Substitutions in an antibody Fv against an S23 ribosomal protein

The target is an S23 ribosomal protein from the Parcubacteria group, possibly just one domain of it.

Target sequence: MAYFHQDLTQAKWNALPKDKQILNVASELLRARNSLAHGYDDNFHNSMDRALELIDLSLNDRQQWLGGSLKELLRFREYLAGFYQARKPADDFSKLIENFLLFHPQSSLVRL

Starting Fv, numbered sequentially along each chain: VH: EVQLVESGGGLVQPGGSLRLSCAASGFTSSFAVAHWVRQAPGKGLEWVASIFTLWGLTSYADSVKGRFTISADTSKNTAYLQMNSLRAEDTAVYYCARQDILEEDYAVFYWGQGTLVTVSS VL: DIQMTQSPSSLSASVGDRVTITCRASQSIGDDLAWYQQKPGKAPKLLIYSAYYLQSGVPSRFSGSRSGTDFTLTISSLQPEDFATYYCQQFDFATNLSLTFGQGTKVEIK

Predicted starting complex, target first:
């Protein structure tokens, strides 16, 4: 049961195609970066909490996140949690979003 | 400086086809979403289609689904709108709009000046 | 689909007046709303993005606010160059790349 997304279940999340899962996470990350760039710390942490929750739902979607992509999502999750605590620069956060958007199967082959 | 230049508009008969182009300059990112937005004479803005160029992910307004196809050539920094089975109600100025999701203010859109499409017997 | 209901459809005002235009979203969209100004024969010009933030080069008499799903564009002291048509616009990746525009508000100088 998702804590920050009322009524969102693992089953409902798994019903979303992988690209839709990525878009939902990306939307929260873009909101977090916008909040960071404008100095709104509470909004930044709210968006980060929401993004981490969605990533954890994707980590439990073992039909769509397999092998190498699952491993890279785990690494991304840990790195993102570091941004949550350390308040890193917005430019570094933009690079993190760029890398996340490259998880899509048809994306460019730029690697983390 | 970001510039968007639309081209390919003109007069076409109902049932005909046109292909619009939107060439961008001043952008350096491959993380763009390109949009086509139209405005019929004396009317408001109506979204037509969008593409996230990195993924090739497309979306269309119901009024154009099955008739219009949006595409992009990232090597030319250009988006296209293929319009088939044109109808009189497709008559409008067609604007290209573009956002770069990696810019600090990703919600900022850049707009071209538009290209006129007239569908008339 | 998300619908944006913009009001009023038109208004007349004098130079110096405070002008308020509203958009209501049919469901929650957070702060993912922009305000545009359009003059005849020109492309739309961005005024406000993410509900609140003034675009570079836009005069400070323009401001945006949100209360729930209700969004407001305010012009604190109307100038002659401000009569135009105004649109709200919604966009978010989670909405499958679609855009939604309000119907527009024509601001005319009395």
């Amino acid at each position: 049961m998702a804590y920050f997304h009322q009524d969102l279940t693992q089953a409902k999340w798994n019903a979303l195609p992988k690209d839709k899962q990525i878009l939902n996470v990306a939307s929260e990350l873009l909101r977090a970066r916008n909040s960071l760039a404008h100095g709104y710390d509470d909004n930044f942490h709210n968006s980060m909490d929401r993004a981490l929750e969605l990533i954890d739902l994707s980590l439990n979607d073992r039909q769509q996140w397999l092998g190498g992509s699952l491993k890279e999502l785990l690494r991304f999750r840990e790195y993102l949690a570091g941004f949550y605590q350390a308040r890193k620069p917005a430019d570094d956060f933009s690079k993190l979003i760029e890398n996340f958007l490259l998880f899509h199967p048809q994306s460019s082959l730029v690697r983390l | 400086e970001v510039q968007l230049v639309e081209s390919g508009g003109g007069l076409v008969q109902p049932g005909g086809s046109l292909r619009l182009s939107c060439a961008a300059s001043g952008f350096t990112s491959s993380f763009a979403v390109a949009h086509w937005v139209r405005q019929a004479p004396g009317k408001g803005l109506e979204w037509v289609a969008s593409i996230f160029t990195l993924w090739g992910l497309t979306s269309y307004a119901d009024s154009v689904k099955g008739r219009f196809t949006i595409s992009a050539d990232t090597s030319k920094n250009t988006a296209y709108l293929q319009m088939n089975s044109l109808r009189a109600e497709d008559t409008a100025v067609y604007y290209c709009a573009r956002q770069d999701i990696l810019e600090e203010d990703y919600a900022v859109f850049y707009w071209g000046q538009g290209t006129l499409v007239t569908v008339s017997s | 689909d998300i619908q944006m209901t913009q009001s009023p459809s038109s208004l007349s005002a004098s130079v110096g007046d405070r002008v308020t235009i509203t958009c209501r979203a049919s469901q929650s969209i957070g702060d993912d709303l922009a305000w545009y100004q359009q003059k005849p024969g020109k492309a739309p010009k961005l005024l406000i993005y993410s509900a609140y933030y003034l675009q570079s080069g836009v005069p400070s008499r323009f401001s945006g606010s949100r209360s729930g799903t209700d969004f407001t564009l305010t012009i604190s002291s109307l100038q002659p160059e401000d009569f135009a048509t105004y649109y709200c616009q919604q966009f978010d990746f989670a909405t499958n790349l679609s855009l939604t525009f309000g119907q527009g508000t024509k601001v005319e100088i009395k």

All structures and outcomes here are computed predictions, not laboratory measurements.

Introduced into this binder, L:A94G is a neutral change for predicted binding. In light-chain CDR3, L:A94 hydrogen bonds through its backbone to target S27, while the glycine bonds to target N24 instead, a turn away on the same helix. One backbone bond replaces another, which suggests the methyl group matters little here. The starting design remains the template.

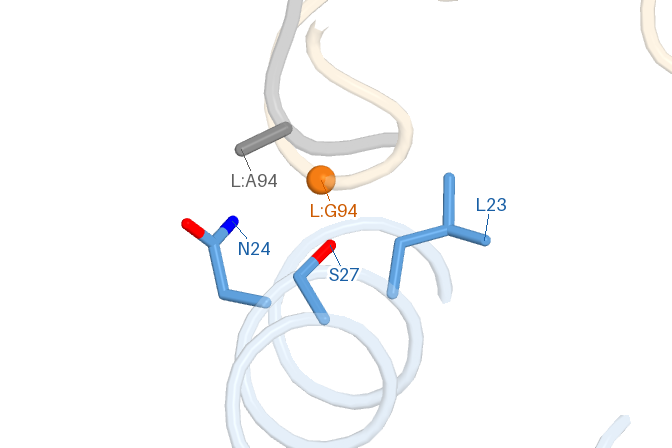
L:A94G beside target L23, N24 and S27, with the old side chain in gray, the new one in orange and target residues in blue. The close-ups each come from a single predicted structure, whose polar contacts are dashed; the text counts only contacts that most of the models share.

Within the binder, the H:L54S + H:W55Q change sharply decreases predicted affinity for the target. Both positions lie in heavy-chain CDR2. H:L54 rests against target L102 and S107, while H:W55 fits among target D19, I22, L23 and H104 and hydrogen bonds to the backbone of target L101. With serine and glutamine there, the complex cannot be modelled reliably. Smaller polar side chains probably leave this largely hydrophobic patch uncovered, though the pair does not reveal each substitution's share. Neither is kept.

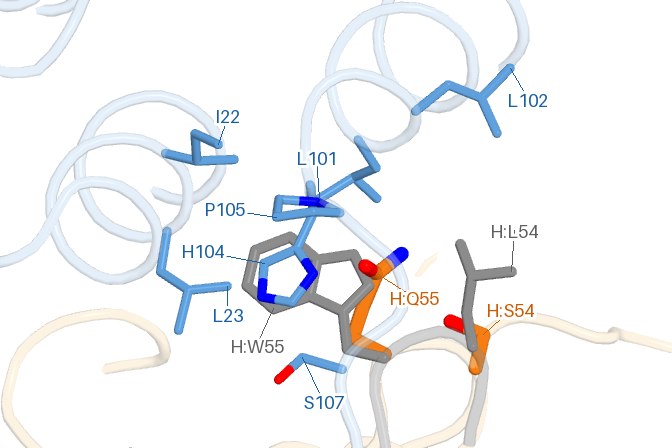
H:L54S + H:W55Q near target I22, L23, L101, L102 and H104.

Were the binder to take on L:Y53S, the predicted result would be a loss of binding. L:Y53, in light-chain CDR2, lays its ring against target H38 and Y40, where a helix gives way to a loop. Serine makes no lasting contact with the target. It retains a hydroxyl, but the likely need is for a broad side chain that reaches those two rings. The tyrosine stays.

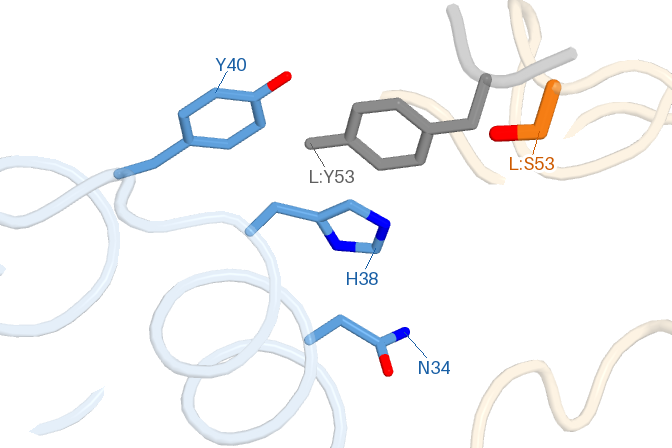
L:Y53S near target N34, H38 and Y40.

The H:W55H mutant shows greatly diminished predicted binding. The tryptophan's contacts around target I22 and L23, and its bond to the target L101 backbone, give way to an uncertain placement of the whole Fv. Histidine is also aromatic and can donate a hydrogen bond, but it is smaller and more polar, so the site seems to need the full nonpolar area of the indole. Changing this position alone is enough for a large loss, and the template is unchanged.

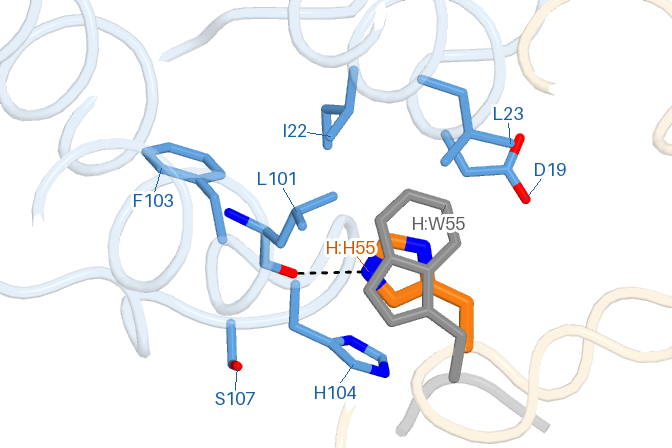
H:W55H among target D19, I22, L23, L101 and H104.

Comparing L:F93N with the template, the advantage in predicted binding goes to the template. L:F93, in light-chain CDR3, covers target L23 and L30. Asparagine gives up both and hydrogen bonds to target S27, while L:L97 moves against target L23 and L:A94 gains a backbone bond to target N24. These additions apparently cannot make up for placing a polar amide beside two leucines. The substitution is dropped.

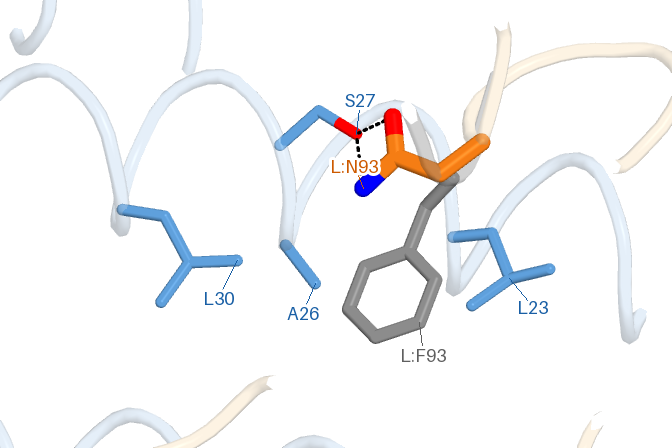
L:F93N near target L23, A26, S27 and L30.

Introduced together, H:W55Q + L:Y53S are a major setback for predicted binding. They remove the indole beside target I22 and L23 and the ring against target H38 and Y40, and no dependable arrangement of the complex emerges. The serine is already unfavorable alone, so the deeper loss here probably reflects the missing tryptophan. The template keeps both aromatics.

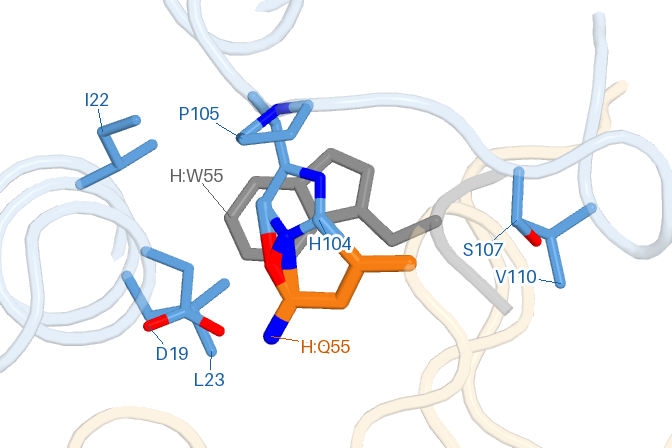
H:W55Q from this pair, near target D19, I22, L23 and H104.

Within the binder, the H:Y106W change decreases predicted affinity. H:Y106, in heavy-chain CDR3, leans on target L30, and tryptophan does the same. H:F52 loses touch with target L101, but that also happens in the neutral L:A94G variant, so the contacts do not explain the drop. The larger ring may simply fit less comfortably. Tyrosine is retained.

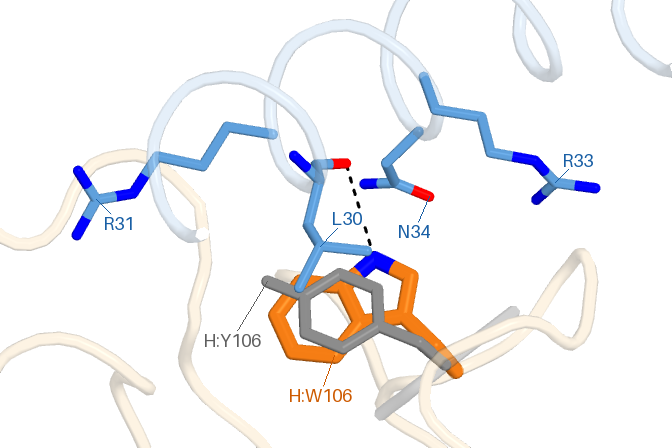
H:Y106W beside target L30, R31, R33 and N34.

Were the binder to take on H:W55Q + L:S50H, a large loss of binding would be expected. L:S50, in light-chain CDR2, only grazes target N34, whereas H:W55 is well surrounded by the target. The variant's position on the target is too uncertain to assign new contacts. Every tested replacement of H:W55 comes with this result, so the glutamine is the likely cause, and little can be concluded about the histidine. Neither is carried forward.

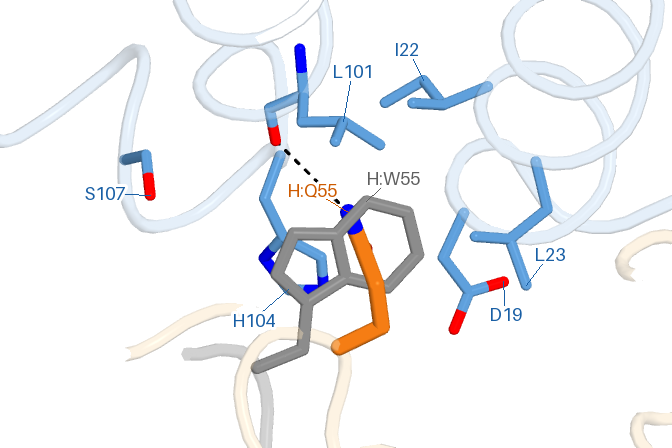
H:W55Q from this pair, near target I22, L23, L101 and H104.

In the H:Y106T mutant, predicted binding is severely diminished. The tyrosine lies against target L30, but with threonine the Fv finds no convincing fit. A short, branched side chain probably cannot span the same space or support the loop in the same way. With tryptophan also unfavorable, this position appears sensitive to size and shape, and the template stands.

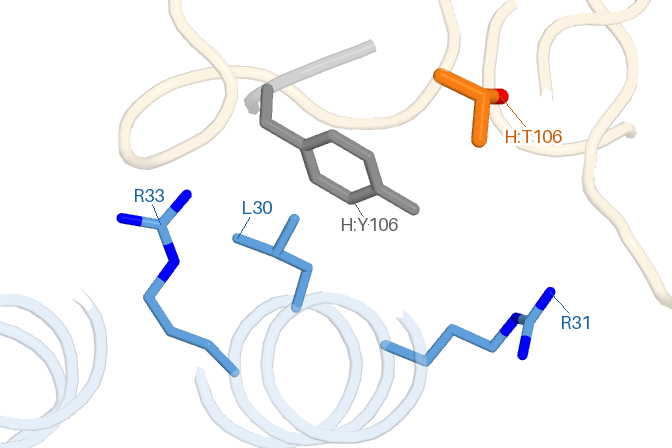
H:Y106T laid onto the template's pose, near target L30, R31 and R33.

Between H:L54E + H:Y106R and the template, predicted binding favors the template. The glutamate still touches target S107 but loses the leucine's contact with target L102, and the arginine meets target N34 instead of L30. L:F93 also leaves target L30, and L:A94 loses its bond to target S27, although L:T95 gains a backbone bond to target K20. Charged side chains seem poor partners for these target leucines, and the arginine may also be unwelcome near target R31 and R33. The two effects cannot be separated, and neither substitution is kept.

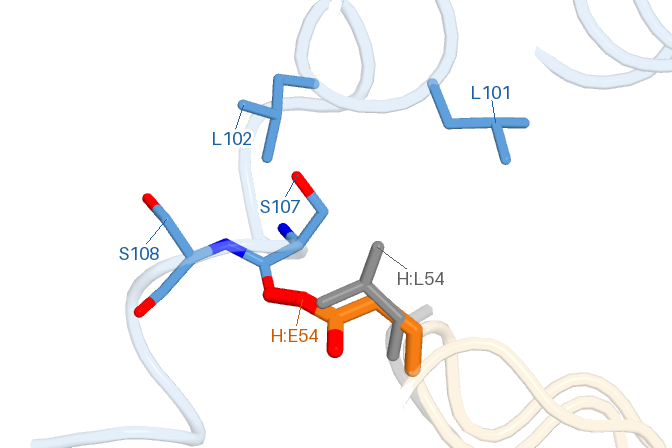
H:L54E from this pair, near target L101, L102, S107 and S108.

Introduced into this binder, L:G30Y + L:T95N is an improvement for predicted binding. In light-chain CDR1, L:G30 has no stable contact, while the tyrosine lies against target R31 and R50, a plausible match because aromatic rings stack well with arginine. In CDR3, L:T95 just brushes target K20, and the asparagine makes no consistent contact. Elsewhere, L:S50 gains a hydrogen bond to target N34 and L:F93 reaches target L101. The credit belongs to the pair, which becomes part of the new template.

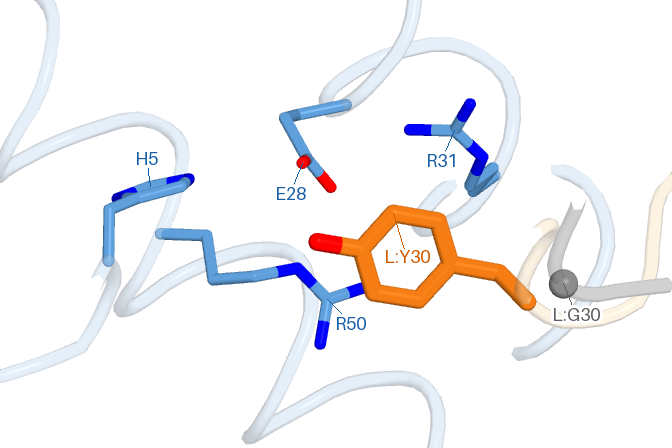
L:G30Y from this pair, near target H5, E28, R31 and R50.

Within the new template, the H:V108I + L:Y30G change does not appreciably alter predicted affinity. Neither valine nor isoleucine at H:108, in CDR3, engages the target steadily, and the return to glycine removes the contacts with target R31 and R50. Meanwhile, H:F52 regains target L101 and H:D105 hydrogen bonds to target N34. Either these shifts compensate, or the tyrosine contributes less than its contacts suggest. The template keeps H:V108 and L:Y30.

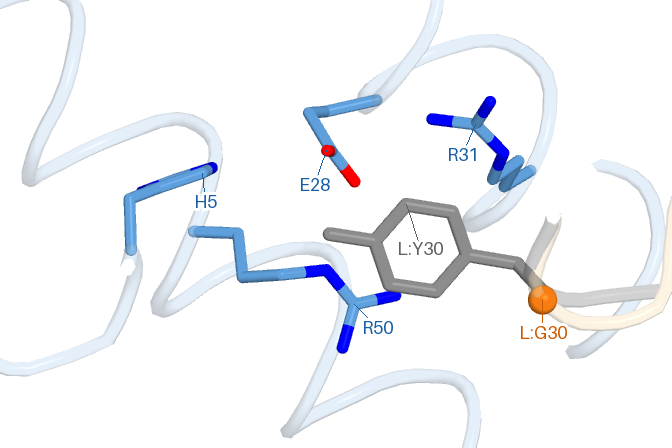
L:Y30G from this pair, near target H5, E28, R31 and R50.

Were the binder to take on L:F93L, the predicted result would be an improvement in binding. In the current template the phenylalanine touches target L23, A26, L30 and L101, while leucine touches only L23, so the contacts alone do not account for the gain. Given the earlier loss with asparagine, one reading is that the site wants a nonpolar side chain but accommodates leucine more easily than a rigid ring. L:F93L joins the template.

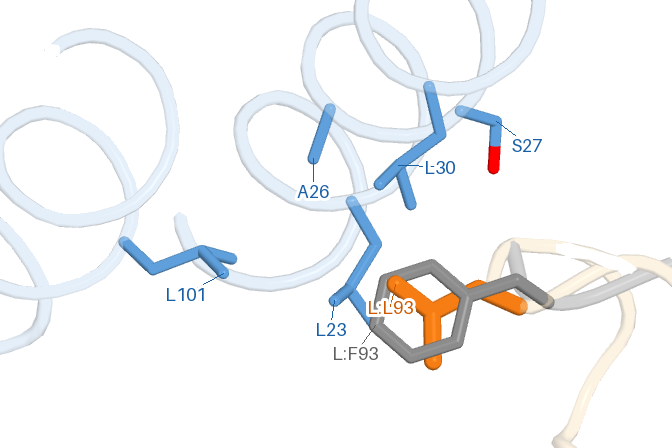
L:F93L near target L23, A26, S27, L30 and L101.

In the H:D105A + H:A107G mutant, predicted binding is enhanced. Both positions flank H:Y106 in CDR3. H:D105 contacts target N34 and hydrogen bonds to target H38, whereas alanine only skims target R33 and N34. H:A107 lightly touches target N34, and glycine has no persistent contact. L:N96 loses a bond to target K20, but H:Y106 now reaches target R31, H:F52 reaches target L23 and H:L54 reaches target L101. Trimming the loop's side chains may let the heavy chain settle closer, though neither substitution is tested alone. Both are kept.

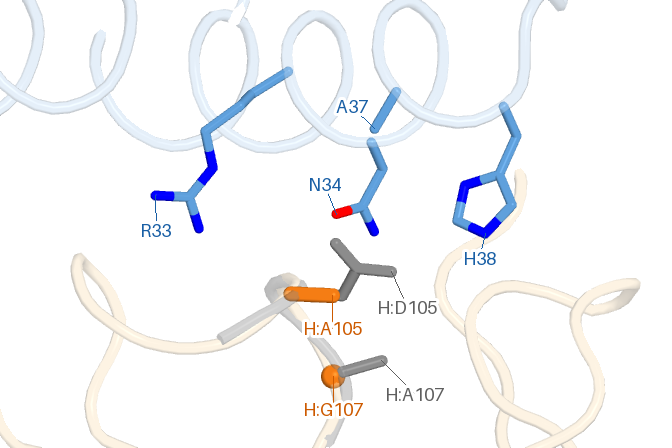
H:D105A + H:A107G near target R33, N34, A37 and H38.

The best design overall carries H:D105A + H:A107G + L:G30Y + L:F93L + L:T95N. Its predicted binding is far better than that of the starting Fv, and its interface is modelled with confidence.

Final Fv: VH: EVQLVESGGGLVQPGGSLRLSCAASGFTSSFAVAHWVRQAPGKGLEWVASIFTLWGLTSYADSVKGRFTISADTSKNTAYLQMNSLRAEDTAVYYCARQDILEEAYGVFYWGQGTLVTVSS VL: DIQMTQSPSSLSASVGDRVTITCRASQSIYDDLAWYQQKPGKAPKLLIYSAYYLQSGVPSRFSGSRSGTDFTLTISSLQPEDFATYYCQQFDLANNLSLTFGQGTKVEIK

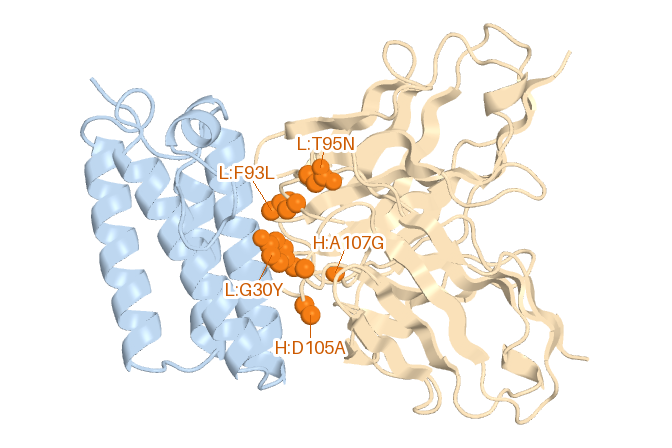
The final complex, with the target in pale blue, the binder in pale orange and side chains that differ from the start as orange spheres.

The predictions favor a binder that covers the target's hydrophobic helical surface with well-fitted nonpolar side chains. The clearest requirements are tryptophan at H:55, against target I22, L23 and H104, and tyrosine at H:106, against target L30. Leucine at L:93 suits target L23, and tyrosine at L:53 suits target H38 and Y40. H:F31, H:F52, H:L54 and H:L102 complete the cover around target I97, L101 and L102, though none is tested individually.

Polar contacts accompany this core in the final model. L:D32 and L:D92 form salt bridges with target R31, and the heavy-chain CDR3 backbone hydrogen bonds to target R33 and N34. Small residues at H:105 and H:107 are favored as a pair, while the case for tyrosine at L:30 is less certain. The changes to avoid are smaller or more polar replacements for H:W55 and L:Y53, a larger or much smaller side chain at H:106, and polar or charged groups facing the target's leucines, even when they bring a new hydrogen bond.